# Side-chain changes in a nanobody designed against a winged helix-turn-helix domain

The target was a winged helix-turn-helix domain-containing protein from Actinomycetes, and the sequence used may represent just one of its domains. The site combined a β-strand, a largely nonpolar helical surface and neighbouring loops. Every structure and binding outcome described here was predicted by computation, not measured.

Target sequence: RIRGHRPRRFAWRGKRELELTRTEFELLELLARNAGIVLDHSTIYDRIWGYDFGPGSKNLAVYVGYLRRKLDEPGAPQLIHTVRGVGYVLRED

Starting nanobody (the binder): EVQLVESGGGLVQAGGSLRLSCAASGRTSGSNANGWFRQAPGKERTFVARIAWRNGKTYYADSVKGRFTISRDNAKNTVYLQMNSLKPEDTAIYYCAAGRSVLGIYIVIYWGQGTQVTVSS

The predicted pose of the binder on its target:
Amino acid sequence: RIRGHRPRRFAWRGKRELELTRTEFELLELLARNAGIVLDHSTIYDRIWGYDFGPGSKNLAVYVGYLRRKLDEPGAPQLIHTVRGVGYVLRED
Amino acid sequence: EVQLVESGGGLVQAGGSLRLSCAASGRTSGSNANGWFRQAPGKERTFVARIAWRNGKTYYADSVKGRFTISRDNAKNTVYLQMNSLKPEDTAIYYCAAGRSVLGIYIVIYWGQGTQVTVSS
């Protein structure tokens, strides 16, 4: 097996390459693959970290914050939306 | 496991043309677009071109616009890069990619092994 190396994480918004950590890339990919669908906290925790830290954990919110900052562009719509008490969704405003 | 296989690379004199092909061995799940990227010696891998499967919409790096054309044959599950008016600066390993484009975001999910293109002056 020769696969297993990803020397760089390749994601863009428009023409701008996004410089993402492994966790940020995996989170963005999960949201993008499910664009328009609200993913609950438990699902995201399981998919990204392999377990659920339980209610009150801030790990996911921290990484969503990192992603929001890296996706941010002047004049462009916000893409990651919080559904309070439920989870997150990648969609237009 | 799906593999993307590039072909058509080689040595060509400046001003010449090459056509790269990339075939998928199976379904590239989660993808709705193909792209071409390149890595010059000592440089980072950079975007060249992308094509959406559904509507055929294309996007090019400024450095290749007007000289390169990306196309896709949906029946053959094959993407092409026609490279004209080649310059020594185009010398690189060219990588085929499949990925997902949504809401102005593009993410590469699958990579090919790469094919060498060398443009001599």
């Amino acid at each position: 097996r020769i696969r297993g190396h990803r020397p760089r994480r390749f994601a863009w918004r428009g023409k701008r390459e996004l410089e993402l950590t492994r966790t940020e890339f995996e989170l963005l990919e999960l949201l993008a693959r499910n664009a328009g669908i609200v993913l609950d906290h438990s699902t995201i925790y399981d998919r990204i970290w392999g377990y659920d830290f339980g209610p009150g954990s801030k790990n996911l919110a921290v990484y969503v914050g990192y992603l929001r900052r890296k996706l941010d562009e002047p004049g462009a719509p916000q893409l990651i939306h919080t559904v309070r008490g439920v989870g997150y969704v990648l969609r237009e405003d | 496991e799906v593999q993307l296989v590039e072909s058509g690379g080689g040595l060509v004199q400046a001003g010449g043309s090459l056509r790269l092909s990339c075939a998928a061995s199976g379904r590239t799940s989660g993808s709705n677009a193909n792209g071409w990227f390149r890595q010059a010696p000592g440089k980072e891998r950079t975007f060249v071109a992308r094509i959406a499967w559904r509507n055929g919409k294309t996007y090019y790096a400024d450095s290749v616009k007007g000289r390169f054309t990306i196309s896709r044959d949906n029946a053959k599950n094959t993407v092409y890069l026609q490279m004209n008016s080649l310059k020594p600066e185009d010398t690189a390993i060219y990588y085929c990619a499949a990925g997902r484009s949504v809401l102005g975001i593009y993410i590469v999910i699958y990579w090919g092994q790469g094919t060498q293109v060398t443009v001599s002056s």

Numbering is sequential along each chain and follows no antibody scheme. In the starting model, the binder's CDR3 loop paired backbone to backbone with target Phe10, Trp12 and Gly14, and reached across to the helical surface. Binder framework residues also packed against target Phe10 and Trp12.

Each candidate was made from the best design so far and compared with it. All changes were in the binder, in CDR3 unless noted, and were carried forward only where stated.

## 1. Positions 100 and 102

The first candidate had tyrosine in place of Arg100 and leucine in place of Val102. The arginine had hydrogen-bonded to the backbone of target Ala32 and packed on target Arg33, while the valine touched target Ala32. The candidate ranked worse. Tyr100 lay against target Ala32 and Ala35 without the hydrogen bond, and Leu102 only grazed that Ala35. The bulkier pair may have fitted this helix end poorly.

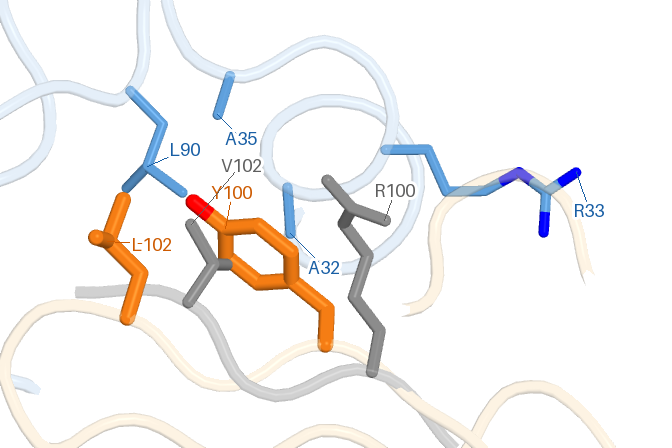
Tyrosine in place of Arg100 and leucine in place of Val102 near target Ala32, Arg33 and Ala35, with old side chains gray, new ones orange and target residues blue. Dashes in these pictures mark polar contacts in a single prediction; the discussion ignores those that don't recur across predictions.

## 2. Positions 103 and 105

Threonine was put in place of Leu103, which had touched target Leu90, Arg91 and Glu92, and leucine in place of Ile105, which had sat among target Leu28, Leu71, Leu79 and Leu90. The modelled interaction got weaker. The binder shifted, Thr103 reached only target Glu92, and neither new residue touched target Leu90. Reduced cover of this nonpolar patch probably contributed.

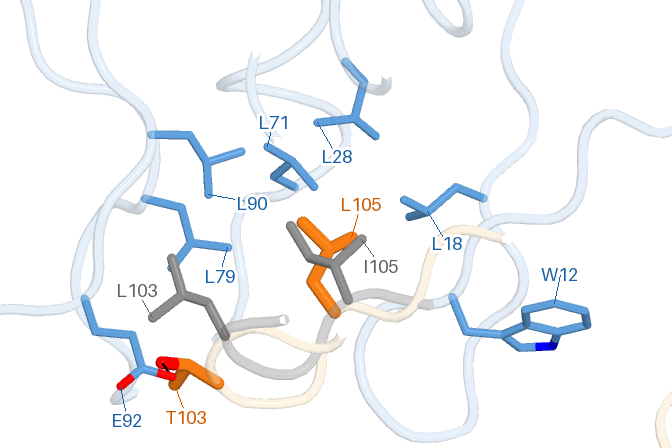
Threonine in place of Leu103 and leucine in place of Ile105, with target Leu28, Leu71, Leu79, Leu90 and Glu92.

## 3. Positions 105 and 106

Leucine in place of Ile105, the residue in the target's leucine cluster, was now paired with phenylalanine in place of Tyr106, which had met target Trp12 through both backbone and side chain. The ranking was essentially unchanged. Leu105 touched target Arg13, Leu79 and Leu90, and Phe106 kept only the backbone bond. This tolerance suggested that threonine had been the more costly change in candidate 2.

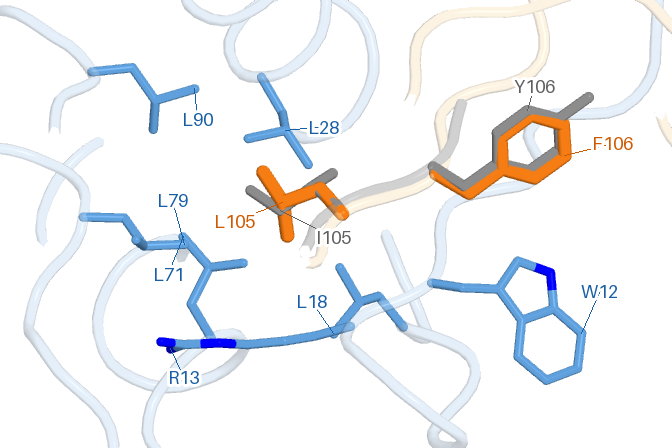
Leucine in place of Ile105 and phenylalanine in place of Tyr106, with target Trp12, Arg13 and the nearby leucines.

## 4. Position 100

The only change was methionine in place of Arg100, the hydrogen-bond donor to target Ala32 and neighbour of target Arg33. Predicted binding stayed about the same. Met100 packed on both residues without the bond, so a long, flexible side chain appeared sufficient even when uncharged.

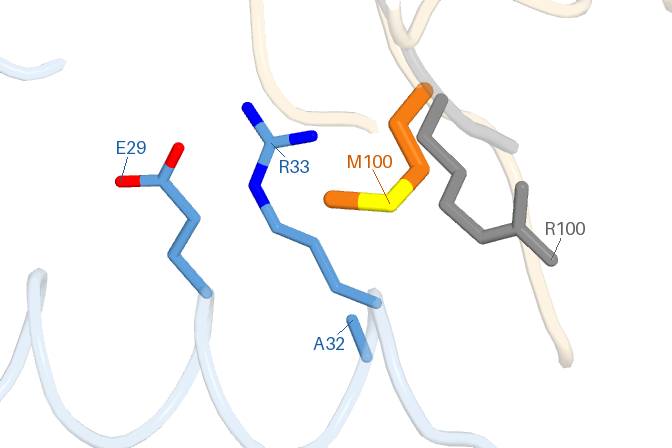
Methionine in place of Arg100 beside target Glu29, Ala32 and Arg33.

## 5. Position 102

This candidate carried glutamate in place of Val102, which had rested on target Ala32. It ranked about level with the best design so far. Glu102 touched target Ala32 and Ala35 and formed no salt bridge. The position may be exposed enough to leave a charge in water.

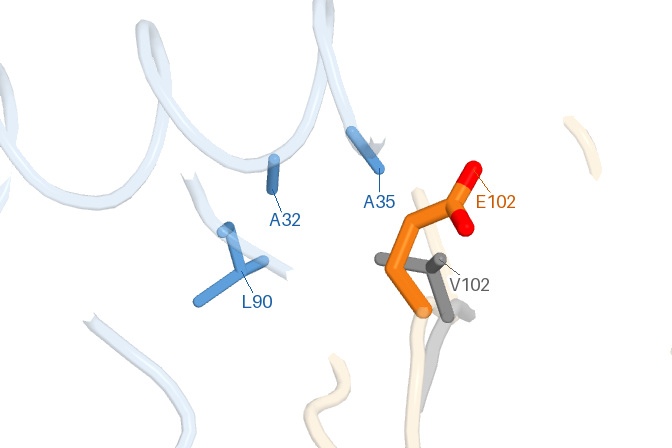
Glutamate in place of Val102 near target Ala32, Ala35 and Leu90.

## 6. Positions 33 and 103

Valine in place of Ala33, a CDR1 residue with no persistent target contact, accompanied phenylalanine in place of Leu103, which had packed on target Leu90, Arg91 and Glu92. The candidate was predicted to bind more tightly, and both changes were kept. Phe103 retained those partners and added target Ala35 and Leu79, while Val33 stayed clear of the target. The broad ring probably covered the patch better, although an indirect effect of the valine could not be excluded.

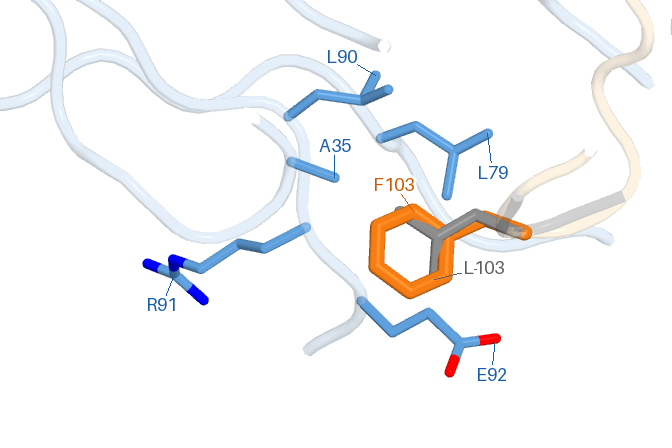
Phenylalanine in place of Leu103, with target Ala35, Leu79, Leu90, Arg91 and Glu92.

## 7. Positions 103 and 104

Isoleucine was introduced in place of Phe103, and tyrosine in place of Gly104. The ring had spanned the target patch from Ala35 to Glu92, and the glycine had bonded to the backbone of target Gly14. The result was far inferior by the score. The backbone bond survived, but Ile103 missed target Ala35, and binder Ile105 lost target Leu71 and Leu90. A large side chain replacing glycine may have strained the loop.

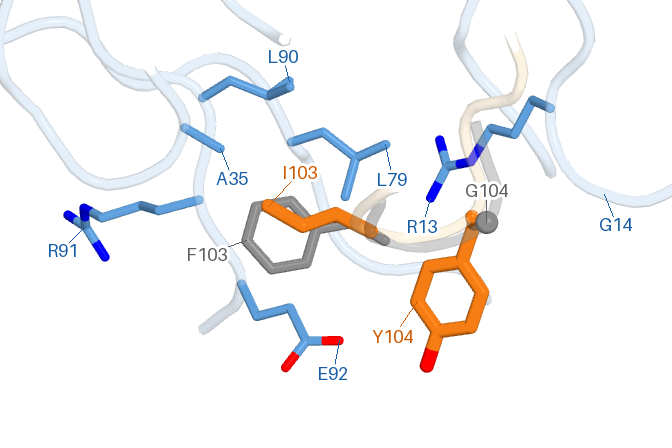
Isoleucine in place of Phe103 and tyrosine in place of Gly104, with target Arg13, Gly14, Ala35 and Leu90.

## 8. Positions 103 and 104

The same positions received valine in place of Phe103, on the patch around target Leu90, and serine in place of Gly104, opposite target Gly14. This candidate ranked worse. Ser104 added a hydrogen bond to target Arg13, yet the contacts with target Ala35, Leu71 and Leu90 were lost as in candidate 7. Removing the ring, the glycine or both apparently loosened the packing.

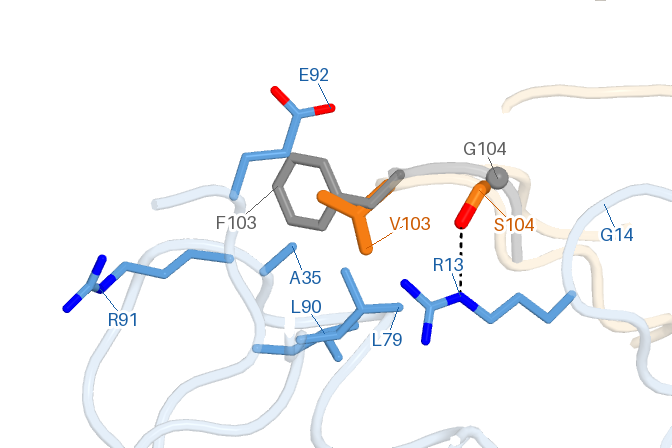
Valine in place of Phe103 and serine in place of Gly104, with target Arg13, Gly14, Ala35 and Leu90.

## 9. Positions 105 and 106

The changes were proline in place of Ile105, within the target's leucine cluster, and threonine in place of Tyr106, against target Trp12. Binding was predicted to be weaker. Thr106 kept the tyrosine's contacts, but Pro105 lost target Leu28 and Leu90, and binder Gly104 no longer bonded to target Gly14. Proline's constrained backbone plausibly distorted the strand pairing.

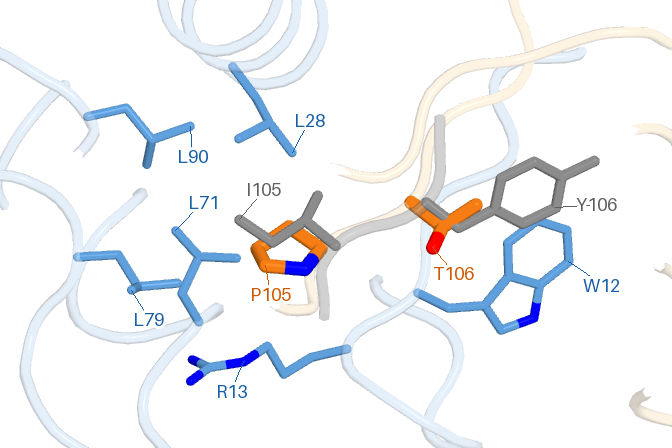
Proline in place of Ile105 and threonine in place of Tyr106, with target Trp12, Arg13 and the nearby leucines.

## 10. Position 100

Phenylalanine was tested in place of Arg100, which had packed on target Ala32 and Arg33 and bonded to the alanine's backbone. The modelled interaction weakened. Phe100 touched target Glu29, Ala32 and Arg33, while binder Ser29 lost a hydrogen bond to that Arg33. Since methionine had been tolerated without the bond to the alanine, the rigid ring was the likelier problem.

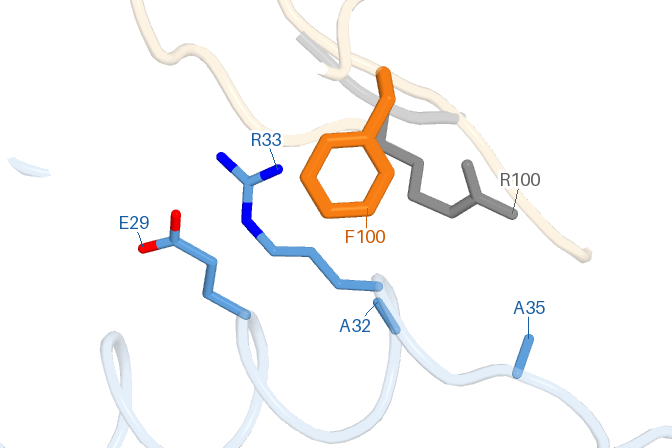
Phenylalanine in place of Arg100, with target Glu29, Ala32, Arg33 and Ala35.

## 11. Positions 106 and 107

This candidate had serine in place of Tyr106, the partner of target Trp12, and proline in place of Ile107, which had touched target Phe25 and Leu28. It ranked far worse. Both new residues kept the old partners, so the contacts did not explain so large a drop. Proline generally suits β-strands poorly and may have strained this one.

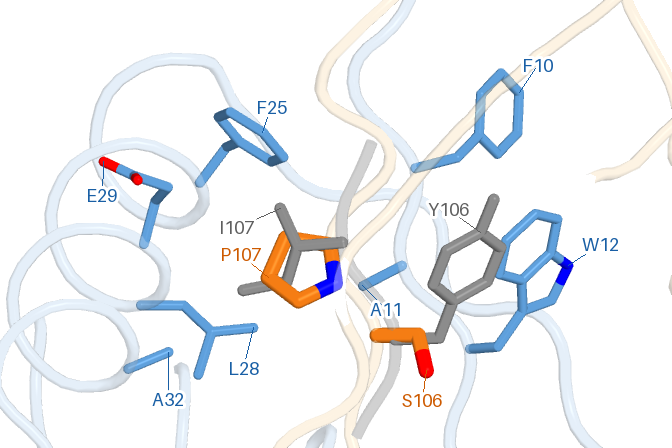
Serine in place of Tyr106 and proline in place of Ile107, with target Trp12, Phe25, Leu28 and Glu29.

## 12. Positions 30 and 107

Aspartate in place of Gly30, a CDR1 residue that had only brushed target Arg33, was combined with valine in place of Ile107, which had packed on target Phe25 and Leu28. The candidate was superior by the score, and both changes were carried forward. Asp30 formed a salt bridge with target Arg33, and Val107 settled against target Ala11 and Leu28. The charge pairing was a plausible source of the gain, though neither change was tested alone.

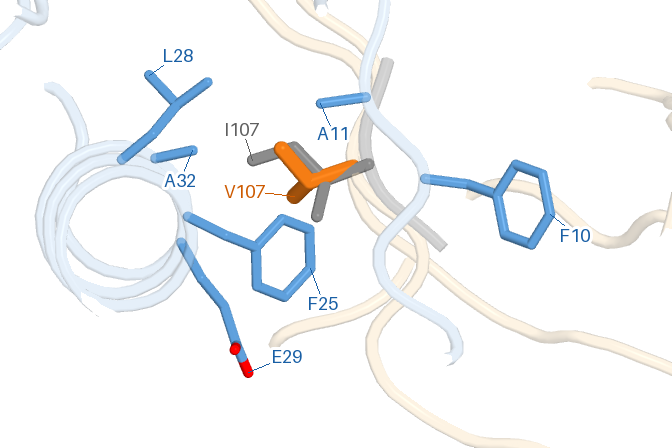
Valine in place of Ile107, with target Ala11, Phe25 and Leu28.

## 13. Positions 105 and 107

Valine was put in place of Ile105, then touching target Arg13, Leu28 and Leu79, and phenylalanine in place of Val107, which lay on target Ala11 and Leu28. The candidate was predicted to bind far more weakly. Val105 reached only target Leu28, whereas Phe107 left that leucine and touched target Ala11, Phe25, Glu29 and Ala32. Binder Ile109 also lost its contacts with the helix. One side chain was probably too short and the other too bulky.

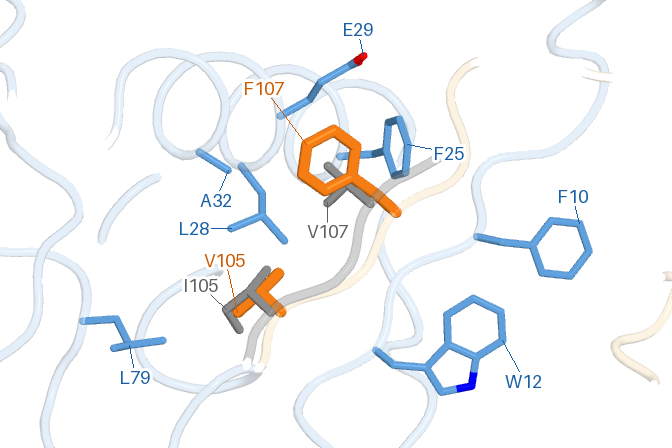
Valine in place of Ile105 and phenylalanine in place of Val107, with target Phe25, Leu28, Glu29, Ala32 and Leu79.

## 14. Positions 106 and 109

The changes were tryptophan in place of Tyr106, beside target Trp12, and threonine in place of Ile109, which had packed on target Glu29 and Arg33. The design was inferior by the score. Trp106 made the same contacts as tyrosine, and Thr109 traded its packing for a hydrogen bond to target Glu29. Such a bond may have been a poor exchange for nonpolar contact, but the larger ring could also have contributed.

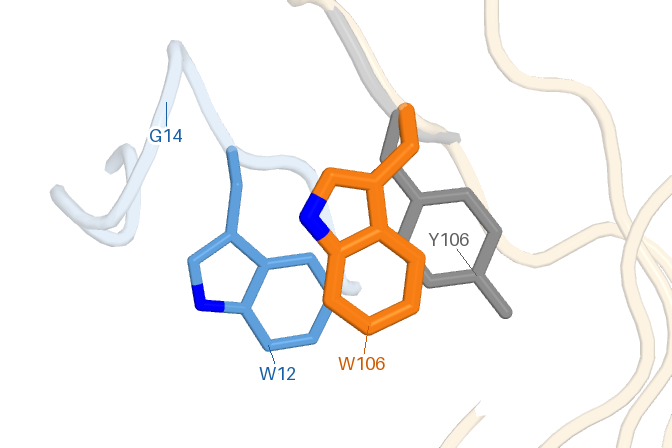
Tryptophan in place of Tyr106 near target Trp12 and Gly14.

## 15. Position 106

The single change was valine in place of Tyr106, which had packed on target Trp12 and bonded to its backbone. The modelled interaction got stronger, and the change was kept. Val106 preserved both contacts. In the binder's CDR2, Arg50 now packed on target Trp12 and bonded to the backbone of target Gly14, while Tyr59 reached target Lys15. A smaller, strand-favouring residue probably made room for them. These CDR2 contacts had also appeared with threonine and serine, where the accompanying prolines may have masked any benefit.

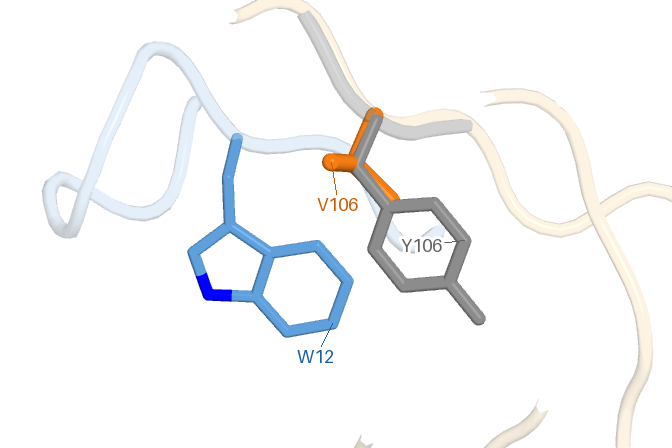
Valine in place of Tyr106 against target Trp12.

## 16. Positions 30 and 50

Tyrosine was introduced in place of Asp30, the CDR1 salt-bridge partner of target Arg33, and glutamine in place of Arg50, the CDR2 contact with target Trp12 and Gly14. The candidate ranked worse. Tyr30 merely packed on target Arg33, Gln50 made no lasting contact, and binder Tyr59 left target Lys15. Either the lost salt bridge or the lost CDR2 contacts could have been responsible.

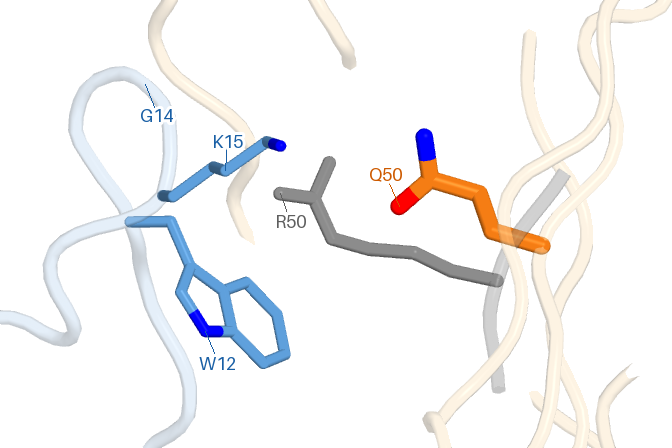
Glutamine in place of Arg50 near target Trp12, Gly14 and Lys15.

## The best design and what the predictions favored

Candidate 15 was the best overall. It ranked far better than the starting nanobody, and its interface was predicted with confidence. Its changed residues were Asp30, Val33, Phe103, Val106 and Val107.

Final sequence: EVQLVESGGGLVQAGGSLRLSCAASGRTSDSNVNGWFRQAPGKERTFVARIAWRNGKTYYADSVKGRFTISRDNAKNTVYLQMNSLKPEDTAIYYCAAGRSVFGIVVVIYWGQGTQVTVSS

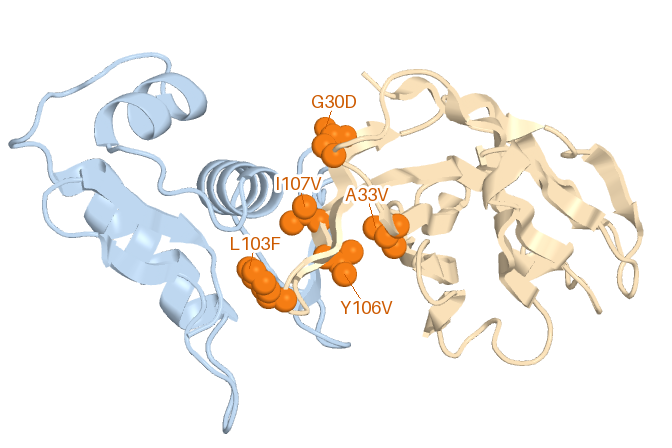
The final complex, with the target pale blue, the binder pale orange and side chains that differ from the start as orange spheres.

The predictions favored a CDR3 strand whose positions 104, 106 and 108 paired with the backbone of target Gly14, Trp12 and Phe10, backed by framework packing on the two aromatic residues. Along that strand they favored glycine at 104, isoleucine or leucine at 105 for the target's leucine cluster, and compact valines at 106 and 107. Around it, the preferred design had a broad ring at 103 over target Leu79 and Leu90, a nonpolar residue at 109, an acid at 30 facing target Arg33, and arginine at 50 reaching target Trp12 and Gly14. Position 100 accepted arginine or methionine, and 102 tolerated glutamate.

The predictions argued against proline at 105 or 107, rings at 100, 104 or 107, and small side chains at 103 or 105. Most of these preferences came from paired changes, and only the gain from valine at 106 and the cost of phenylalanine at 100 were isolated.